Designing an antibody Fv against a DUF1905 domain-containing protein

The target is a DUF1905 domain-containing protein from Microbacterium, and the sequence shown may be only one domain of it. DUF stands for "domain of unknown function".

Target sequence: MADPRLEVYRRDQVYPVRMIIEFDGDVFRWDAREDSAWFFTAVPPELSEEIREIPRPYRGFGSVRVRAQIGGSEWSTSIFPGSSGSYVLPLKKKVRDAESLVEGGPVSVRLEVLDG

The site combines greasy and polar features. Strand residues F40, F80, P81, V88 and P90, with W30 and W38 nearby, offer a largely apolar surface. Around it lie the serines S63, S78 and S83 and a loop running from R56 through Y58, R59, G60 and F61 to G62. The arginines make part of that loop positively charged.

The binder is an antibody Fv, with a heavy chain domain (VH) and a light chain domain (VL). Residues are numbered sequentially along each chain, not by an antibody scheme.

Starting VH and VL: VH: QVQLTESGPGLVAPSQSLSITCTVSGFSRTIQDMHWVRQPPGKGLEWLVVIWADGDADYNSALKSRLSISKDNSKSQVFLKMNSLQTDDTAMYYCARMDYDDYWGQGTTLTVSS VL: DIELTQSPATLSVTPGDSVSLSCRASQSLELRFHWYQQKSHESPRLLIKYIFFLESGIPSRFSGSGSGTDFTLSINSVETEDFGMYFCQQMYDYRVTFGGGTKLEIK

Backbone model:
């Protein structure tokens, strides 16, 4: 379930934009070597479009800084544009272990978009 | 369609300064990120500089004392200046976008020779 | 500054072979690592962004893998249009570095 709160602001104003989204997704593994497996969950396409349209400084190669929360884990990271245009959130081992996330399993995510 | 076109003097003497221009066409808005990259004959790619949408810039640390970058949004142009040219500055010079898109110009050749 | 070291410098293959190109970074890049292709007399073009994600229009025989400091570009069943130069690129600290390149050439 997505529940974004959006404060829109223009490029000529110096105010932070706060966008908070919540969604359910699946944990998926991407083309990883045994010693460096990468796991992700995808931001739903419609929410990804909303994030992409936030006016922001173009200092960063397409990634968006976020504060992520899954269960009891909360951390700052980035989401990255994937091949399909949806953003992907990396799921680090520390978070996967703490929240019992497994490949193919569900995950509930809250993101606060920090670039904006 | 977005197109990037480099233009420059072609041949310059050592110790002189270079000015080259990247003209953006097919894009009706403020210039976003724009990079300059050079490639000496038969060699690899060397990144030089980026100018961001807000006008700030980040430079290749080895070359920053000789480089400056600016833009004119009303003309859709980005300008690279390089001082104190030497023969090893001979290269193909590209402007490029690397943010969400991948656009490169065809390049303009600079030869530094007496 | 972040250094990228590509190997091998040249890779000679017959069409139909499968190959891997290596790039090593002097520090961890997380996901901020990309692959470019440059064919003879052409400008570079982006193949793979953020280690793994094929750019639009890039054939599925290309794939990327790696983590941290070690990255690999793989081409399954090389085709004649694949010959050319391949460069790795990092964008970790908003200053860009390219690797020295790997030339993929016909045997």

In the starting model, VL does most of the greasy work. L31 in CDR-L1 and F52 and F53 in CDR-L2 cover the target's W30, W38, F40 and V88, while Y50 lies against F80 and P81. VH works the charged loop: D56 in CDR-H2 forms a salt bridge with target R59, and Y100 in CDR-H3 reaches R56. All structures and rankings here are computed by a structure prediction model, and no experiment has confirmed them. Each trial is compared with the reference, the best design so far.

Trial 1 combines VH D54P and Y100R with VL L31P and L54T. The set ranks worse than the reference, which stays in place. In the reference, Y100 hydrogen-bonds to target R56 and Y87, L31 sits against W38, F40 and F80, and the backbone of L54 hydrogen-bonds to S83; D54 has no stable contact. The model does not place the variant reliably, so its new contacts cannot be read. One plausible problem is Y100R, which brings a positive charge toward the target's own R56.

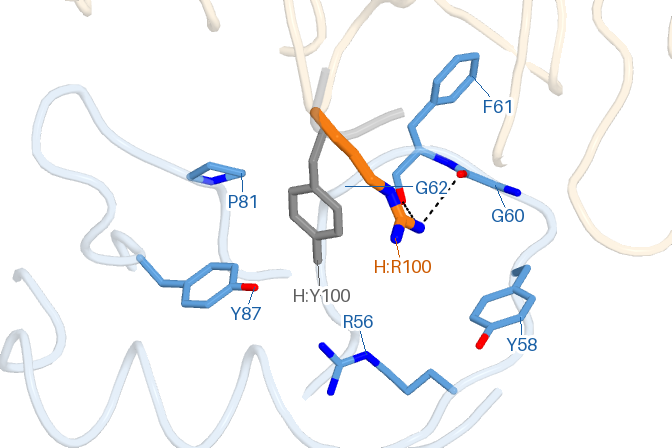
VH Y100R in CDR-H3, shown with target residues including R56, Y58, G62 and Y87; the old side chain is gray, the new one orange and the target blue. The close-ups each come from a single predicted structure, whose polar contacts are dashed; the text goes by what most predictions agree on, which may be fewer bonds.

Trial 2 pairs two VL mutations, L31G in CDR-L1 and Y94N in CDR-L3. It is strongly disfavored by the calculation, and the reference is unchanged. L31 covers target W38, F40 and F80, while Y94 lies over R59 and G60. No dependable placement emerges for the variant. Glycine has no side chain to cover a greasy patch, and asparagine is smaller than tyrosine and not aromatic, so lost packing is a reasonable inference at both positions.

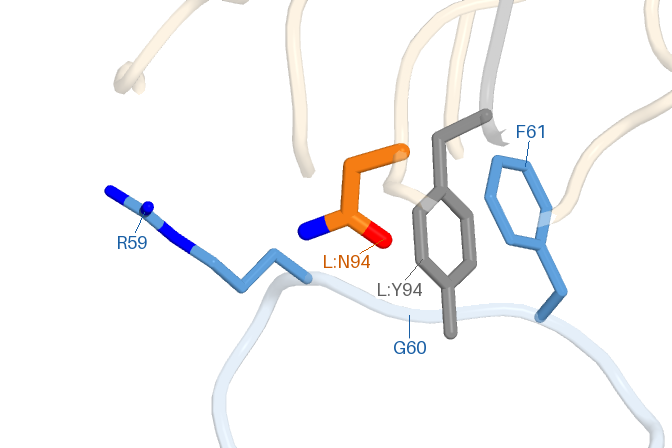
VL Y94N in CDR-L3, with target R59, G60 and F61.

Trial 3 tests VL L31F together with VL F53Y. It ranks far lower than the reference and is not carried forward. F53 in CDR-L2 sits among target W30, G82, S83 and V88, and L31 again faces W38, F40 and F80. The variant's pose is unreliable. Both replacements are bulky and aromatic, so greasiness alone does not seem to be enough; the extra size at L31 or the added hydroxyl at F53 may be poorly accommodated.

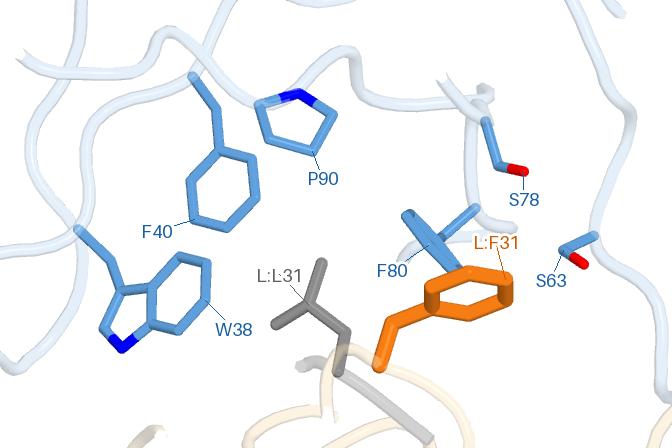
VL L31F laid onto the earlier design's pose, with target W38, F40, S63, S78, F80 and P90.

Trial 4 changes VL F52L in CDR-L2 and VL R95K in CDR-L3. The pair outperforms the reference in silico and becomes the new reference. L52 keeps the contacts F52 had, against target W30, W38 and F40, and position 95 has no stable target contact before or after. Leucine is smaller but still apolar, which fits the preserved packing. The contacts do not explain why the score improves.

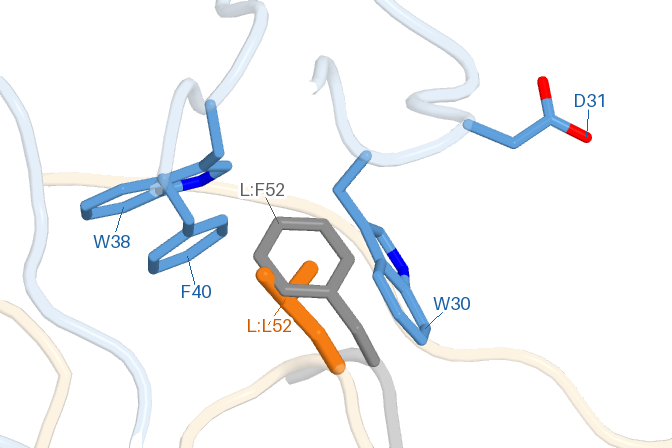
VL F52L in CDR-L2, with target W30, D31, W38 and F40.

Trial 5 makes VL F53V and VL L54D, neighbors in CDR-L2. By the score it is far inferior, and the reference holds. In the reference, F53 now also touches target F40, alongside W30, G82, S83 and V88, and the backbone of L54 bonds to S83. The variant cannot be placed with confidence. Valine is much smaller than phenylalanine and probably leaves some of that surface uncovered, though L54D may contribute too.

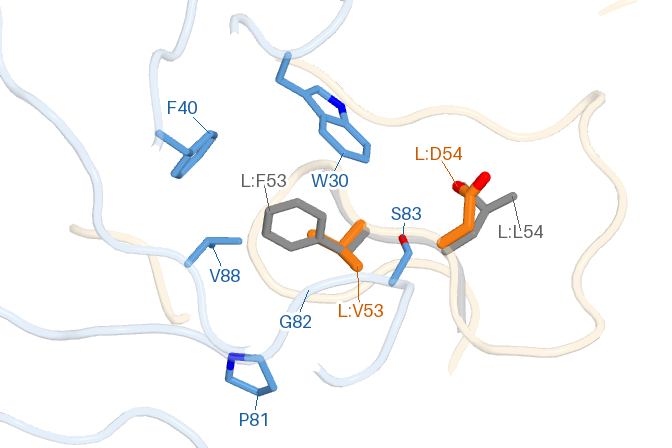
VL F53V and L54D laid onto the earlier design's pose, with target W30, F40, P81, G82, S83 and V88.

Trial 6 introduces VL Y50N and VL F53E, both in CDR-L2. The calculation disfavors the pair heavily, so the reference remains. Y50 lies against target F80 and P81, and F53 fills the neighboring apolar area. The variant's pose is again unsettled. The likely difficulty is polarity: glutamate brings a negative charge, and asparagine a small polar group, to a surface that mostly offers greasy contacts.

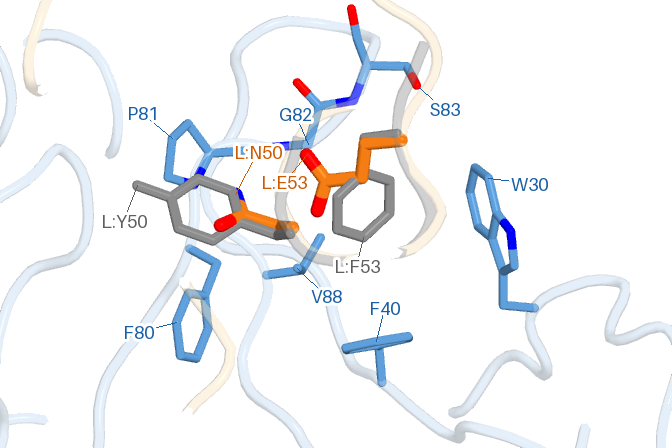
VL F53E and Y50N laid onto the earlier design's pose, with target W30, F40, F80, P81, G82, S83 and V88.

Trial 7 combines VL F53I with VL M91I in CDR-L3. It underperforms in silico by a wide margin and is set aside. M91 rests against target F61, while F53 holds its place among W30, F40, G82, S83 and V88. The model gives no trustworthy placement. Isoleucine is apolar but smaller than phenylalanine and not aromatic, so it may replace F53 poorly; the trial cannot separate that from the change at M91.

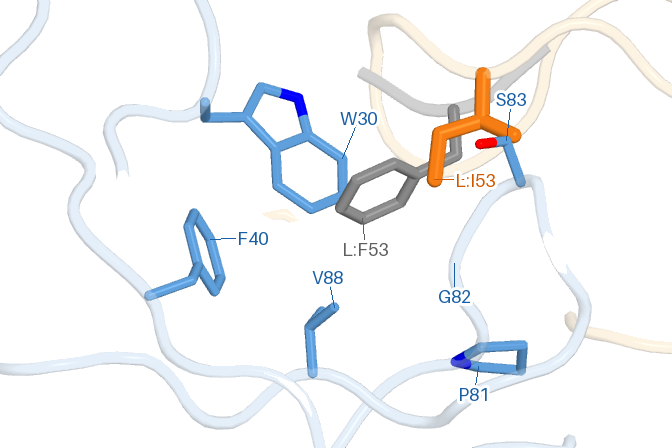
VL F53I in CDR-L2, with target W30, F40, P81, G82, S83 and V88.

Trial 8 joins VL R32Y in CDR-L1 to VL M91L in CDR-L3. The result ranks far worse, and the reference is kept. R32 hydrogen-bonds to target S63 and S78 and lies against F80. Tyrosine keeps the bond to S63 and the F80 contact but loses the one to S78, and L91 still touches F61. The whole pose shifts as well, so these modest local changes do not account for the size of the drop.

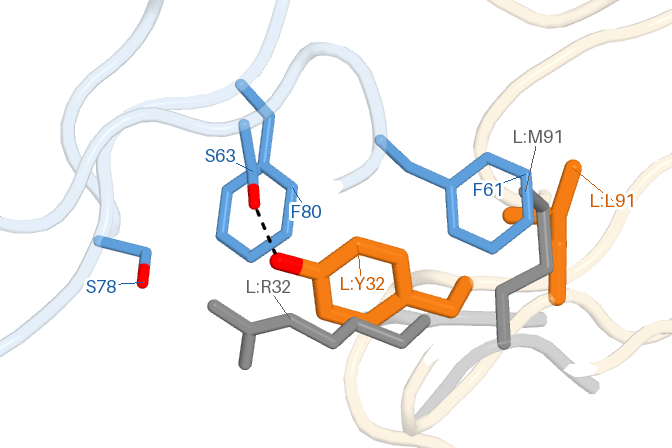
VL R32Y and M91L, with target F61, S63, S78 and F80.

Trial 9 carries VL Y50M and VL V96F. It is far inferior by the score, leaving the reference as it was. M50 keeps the contacts with target F80 and P81, but F96 loses the contact V96 had with F61. Elsewhere, VH W52 loses G60, and the backbone bond from VL L54 to S83 disappears. The larger phenylalanine may fit badly at position 96, though the effects of the two mutations cannot be separated.

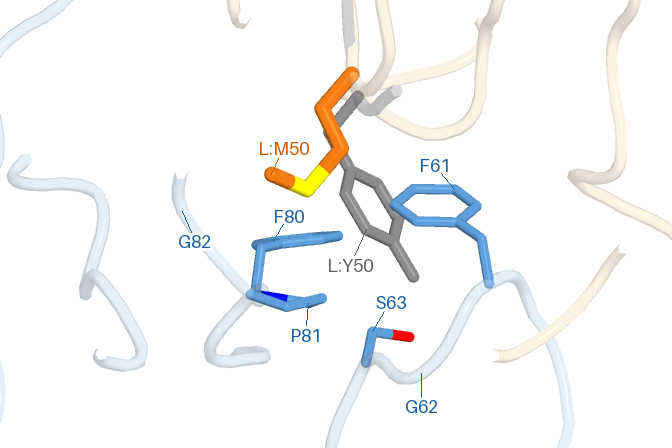
VL Y50M in CDR-L2, with target F61, G62, S63, F80, P81 and G82.

Trial 10 places VL L31I beside VL R32K in CDR-L1. It ranks much lower than the reference and goes no further. L31 covers W38, F40 and F80 on the target, and R32 bonds to S63 and S78. The variant has no reliable pose. Both swaps are conservative, one keeping the greasy character and the other the positive charge, which suggests that side-chain shape matters here too.

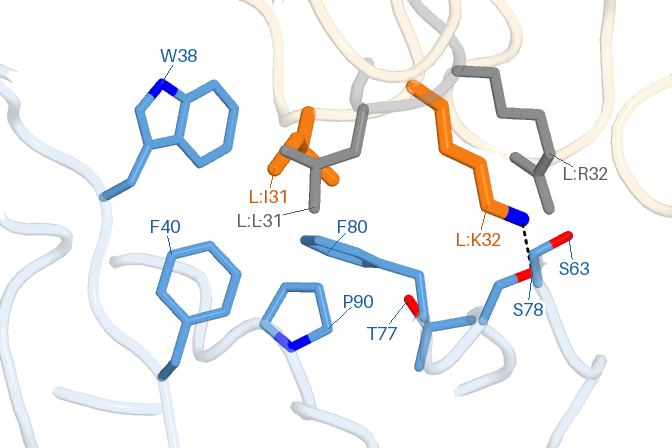
VL L31I and R32K in CDR-L1, with target W38, F40, S63, T77, S78, F80 and P90.

Trial 11 pairs VH D54N in CDR-H2 with VL R32I in CDR-L1. The calculation disfavors it strongly, and the reference stands. I32 still lies against target F80 but loses the hydrogen bonds to S63 and S78, as expected of an apolar side chain. VH position 54 makes only marginal contact, moving from R59 to P57. VL Y50 gains a bond to the backbone of F61 and VL S63 touches target R33, while the backbone bond from VL L54 to S83 is lost.

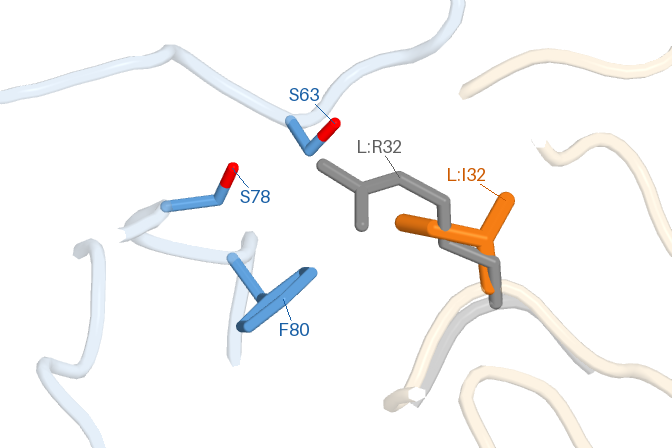
VL R32I in CDR-L1, with target S63, S78 and F80.

Trial 12 tests VH D99L in CDR-H3 with VL F53L in CDR-L2. It ranks far worse than the reference, which is retained. The side chain of D99 bonds to the backbone of target G62 and also touches F61; F53 covers its usual apolar area. The variant's placement is not dependable. Leucine, smaller than phenylalanine and not aromatic, may cover that area less well, but D99L could share the blame.

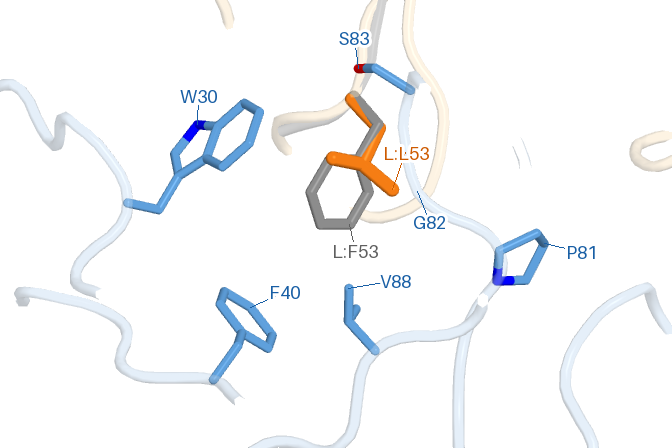
VL F53L laid onto the earlier design's pose, with target W30, F40, P81, G82, S83 and V88.

Trial 13 makes VH D54W and VH D56E, both in CDR-H2. The score is essentially level with the reference, so the reference is not replaced. W54 gains contact with target Y9 and P57, but E56 loses the salt bridge to R59 and only grazes R11. VH W52 also loses G60 and F61, and VH D58 loses its own salt bridge with R59. Small gains appear from VH Y100 to Y58, VL L31 to P90 and VL H34 to F61. New aromatic packing may roughly offset the lost charge pairing.

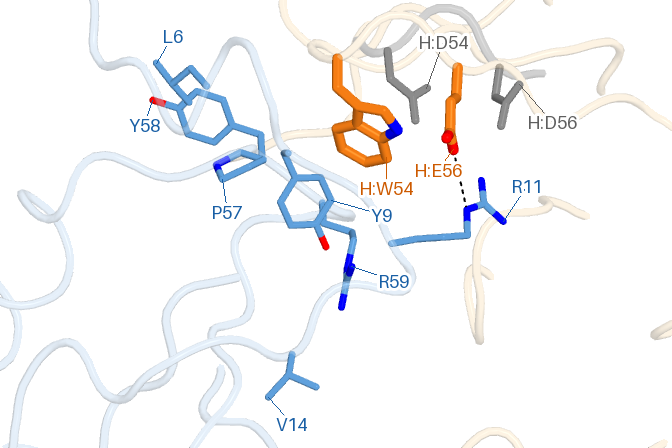
VH D54W and D56E in CDR-H2, with target residues including Y9, R11, P57, Y58 and R59.

Trial 14 combines VH D56L with VL L52A. It falls far below the reference in the ranking and is dropped. D56 forms the salt bridge with target R59, and L52 covers W30, W38 and F40. The model cannot place the variant reliably. Leucine has no charge to pair with arginine, and alanine is small for a greasy surface, so either mutation could be costly.

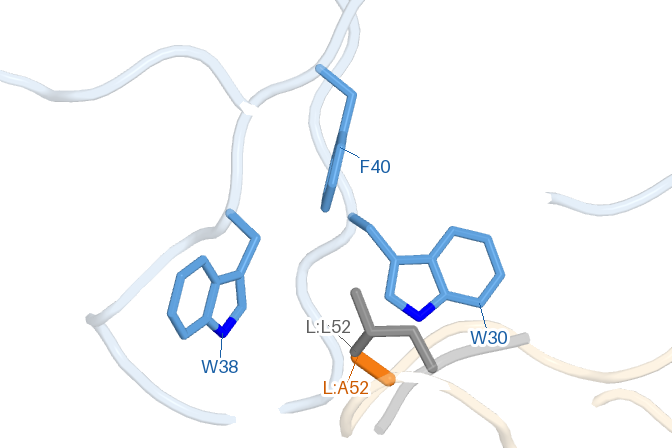
VL L52A in CDR-L2, with target W30, W38 and F40.

Trial 15 brings together VH I31R, D99A and D102Y with VL R32Y. The combination is favored by the calculation and becomes the new reference. Y32 hydrogen-bonds to target S63 and S78 and lies against both S63 and F80. A99 gives up the bond to the backbone of G62 but still touches F61, while R31 and Y102 only graze Y58 and F61. Elsewhere, VH D54 gains a salt bridge with R59, and VL Y50 a bond to the backbone of F61. These gains may outweigh the lost bond, but no single mutation can be credited. R32Y also appears in trial 8, so its effect seems to depend on its partners.

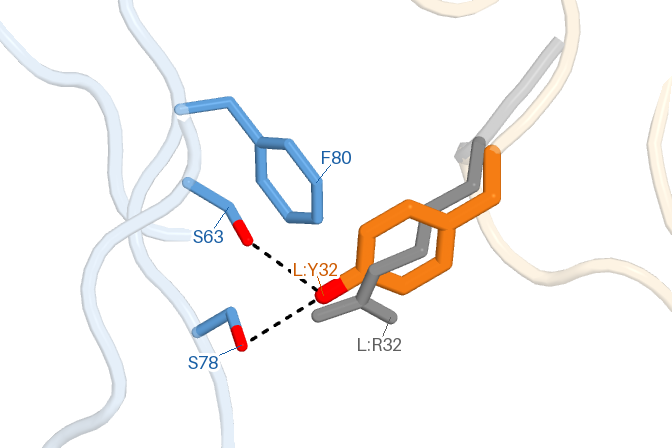
VL R32Y in CDR-L1, with target S63, S78 and F80.

Trial 16 changes VL L54R in CDR-L2 and VL M91I in CDR-L3. It ranks better and replaces the reference. I91 keeps the apolar contact with target F61, and position 54 still bonds to S83 through its backbone, which a new side chain need not disturb. VL Y32 loses its bond to S63, so the listed contacts do not explain the improvement.

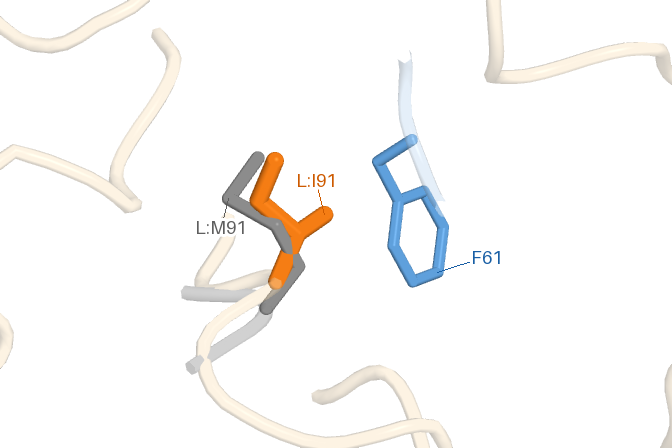
VL M91I in CDR-L3, with target F61.

Trial 17 assembles VH D56G with VL I51V, I91L and Y94D. It is inferior by the score, and the reference is kept. G56 loses the salt bridge to target R59, V51 loses contact with W38, and D94 loses the contact Y94 had with R59. L91 still touches F61, and VL Y32 regains its bond to S63. Loss of charge pairing and of packing is the likely cause, shared among the mutations.

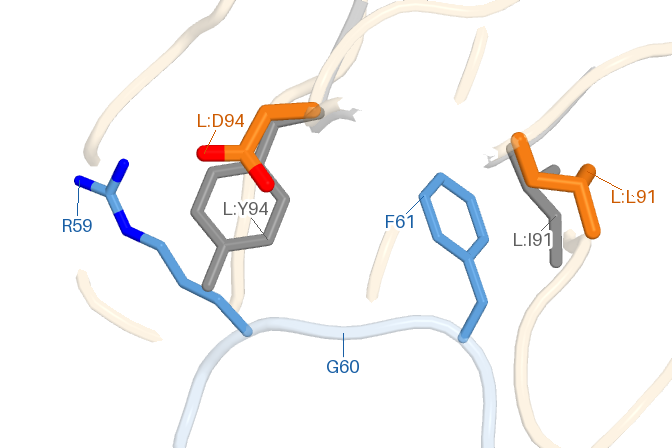
VL Y94D and I91L in CDR-L3, with target R59, G60 and F61.

The best design overall is the one from trial 16. It carries VH I31R, D99A and D102Y, and VL R32Y, F52L, L54R, M91I and R95K. It ranks far better than the start, and the model places its interface confidently.

Final VH and VL: VH: QVQLTESGPGLVAPSQSLSITCTVSGFSRTRQDMHWVRQPPGKGLEWLVVIWADGDADYNSALKSRLSISKDNSKSQVFLKMNSLQTDDTAMYYCARMAYDYYWGQGTTLTVSS VL: DIELTQSPATLSVTPGDSVSLSCRASQSLELYFHWYQQKSHESPRLLIKYILFRESGIPSRFSGSGSGTDFTLSINSVETEDFGMYFCQQIYDYKVTFGGGTKLEIK

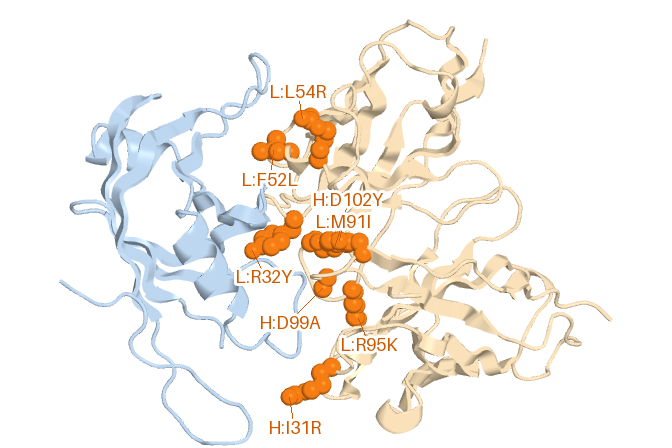
The whole final complex, with the target pale blue, the binder pale orange and the side chains that differ from the start as orange spheres.

What does this target want from a binder? Every trial changes more than one residue, so these lessons are what the predictions favor, not proven rules.

The apolar surface around target W30, W38, F40, F80 and V88 calls for well-fitted greasy side chains from VL. Phenylalanine at 53 is the clearest case: tyrosine, valine, glutamate, isoleucine and leucine all appear in trials that rank far worse, though always with a partner. Leucine at 31 looks similar, since proline, glycine, phenylalanine and isoleucine all appear in losing sets. Position 52 accepts leucine, while alanine appears only in a losing pair. Tyrosine at 50 is worth keeping, as asparagine and methionine both occur in losing pairs.

Near target S63, S78 and F80, VL position 32 suits a side chain that can both hydrogen-bond and pack. Tyrosine does this in the final design, though it also appears in a losing pair. Against F61, position 91 should stay apolar; isoleucine is in the final design, but its record is mixed too.

On the charged loop, the predictions favor acidic VH residues at 54 and 56, which both pair with target R59 in the final model. Glycine or leucine at 56 appears only in losing sets, while glutamate at 56 with tryptophan at 54 comes out level. Tyrosine at VL 94 also touches R59, and its replacements by asparagine and aspartate both sit in losing sets. Avoid adding positive charge near target R56, as Y100R does. VH R29 already sits close to R56 in the final model, which makes it a sensible position to examine next.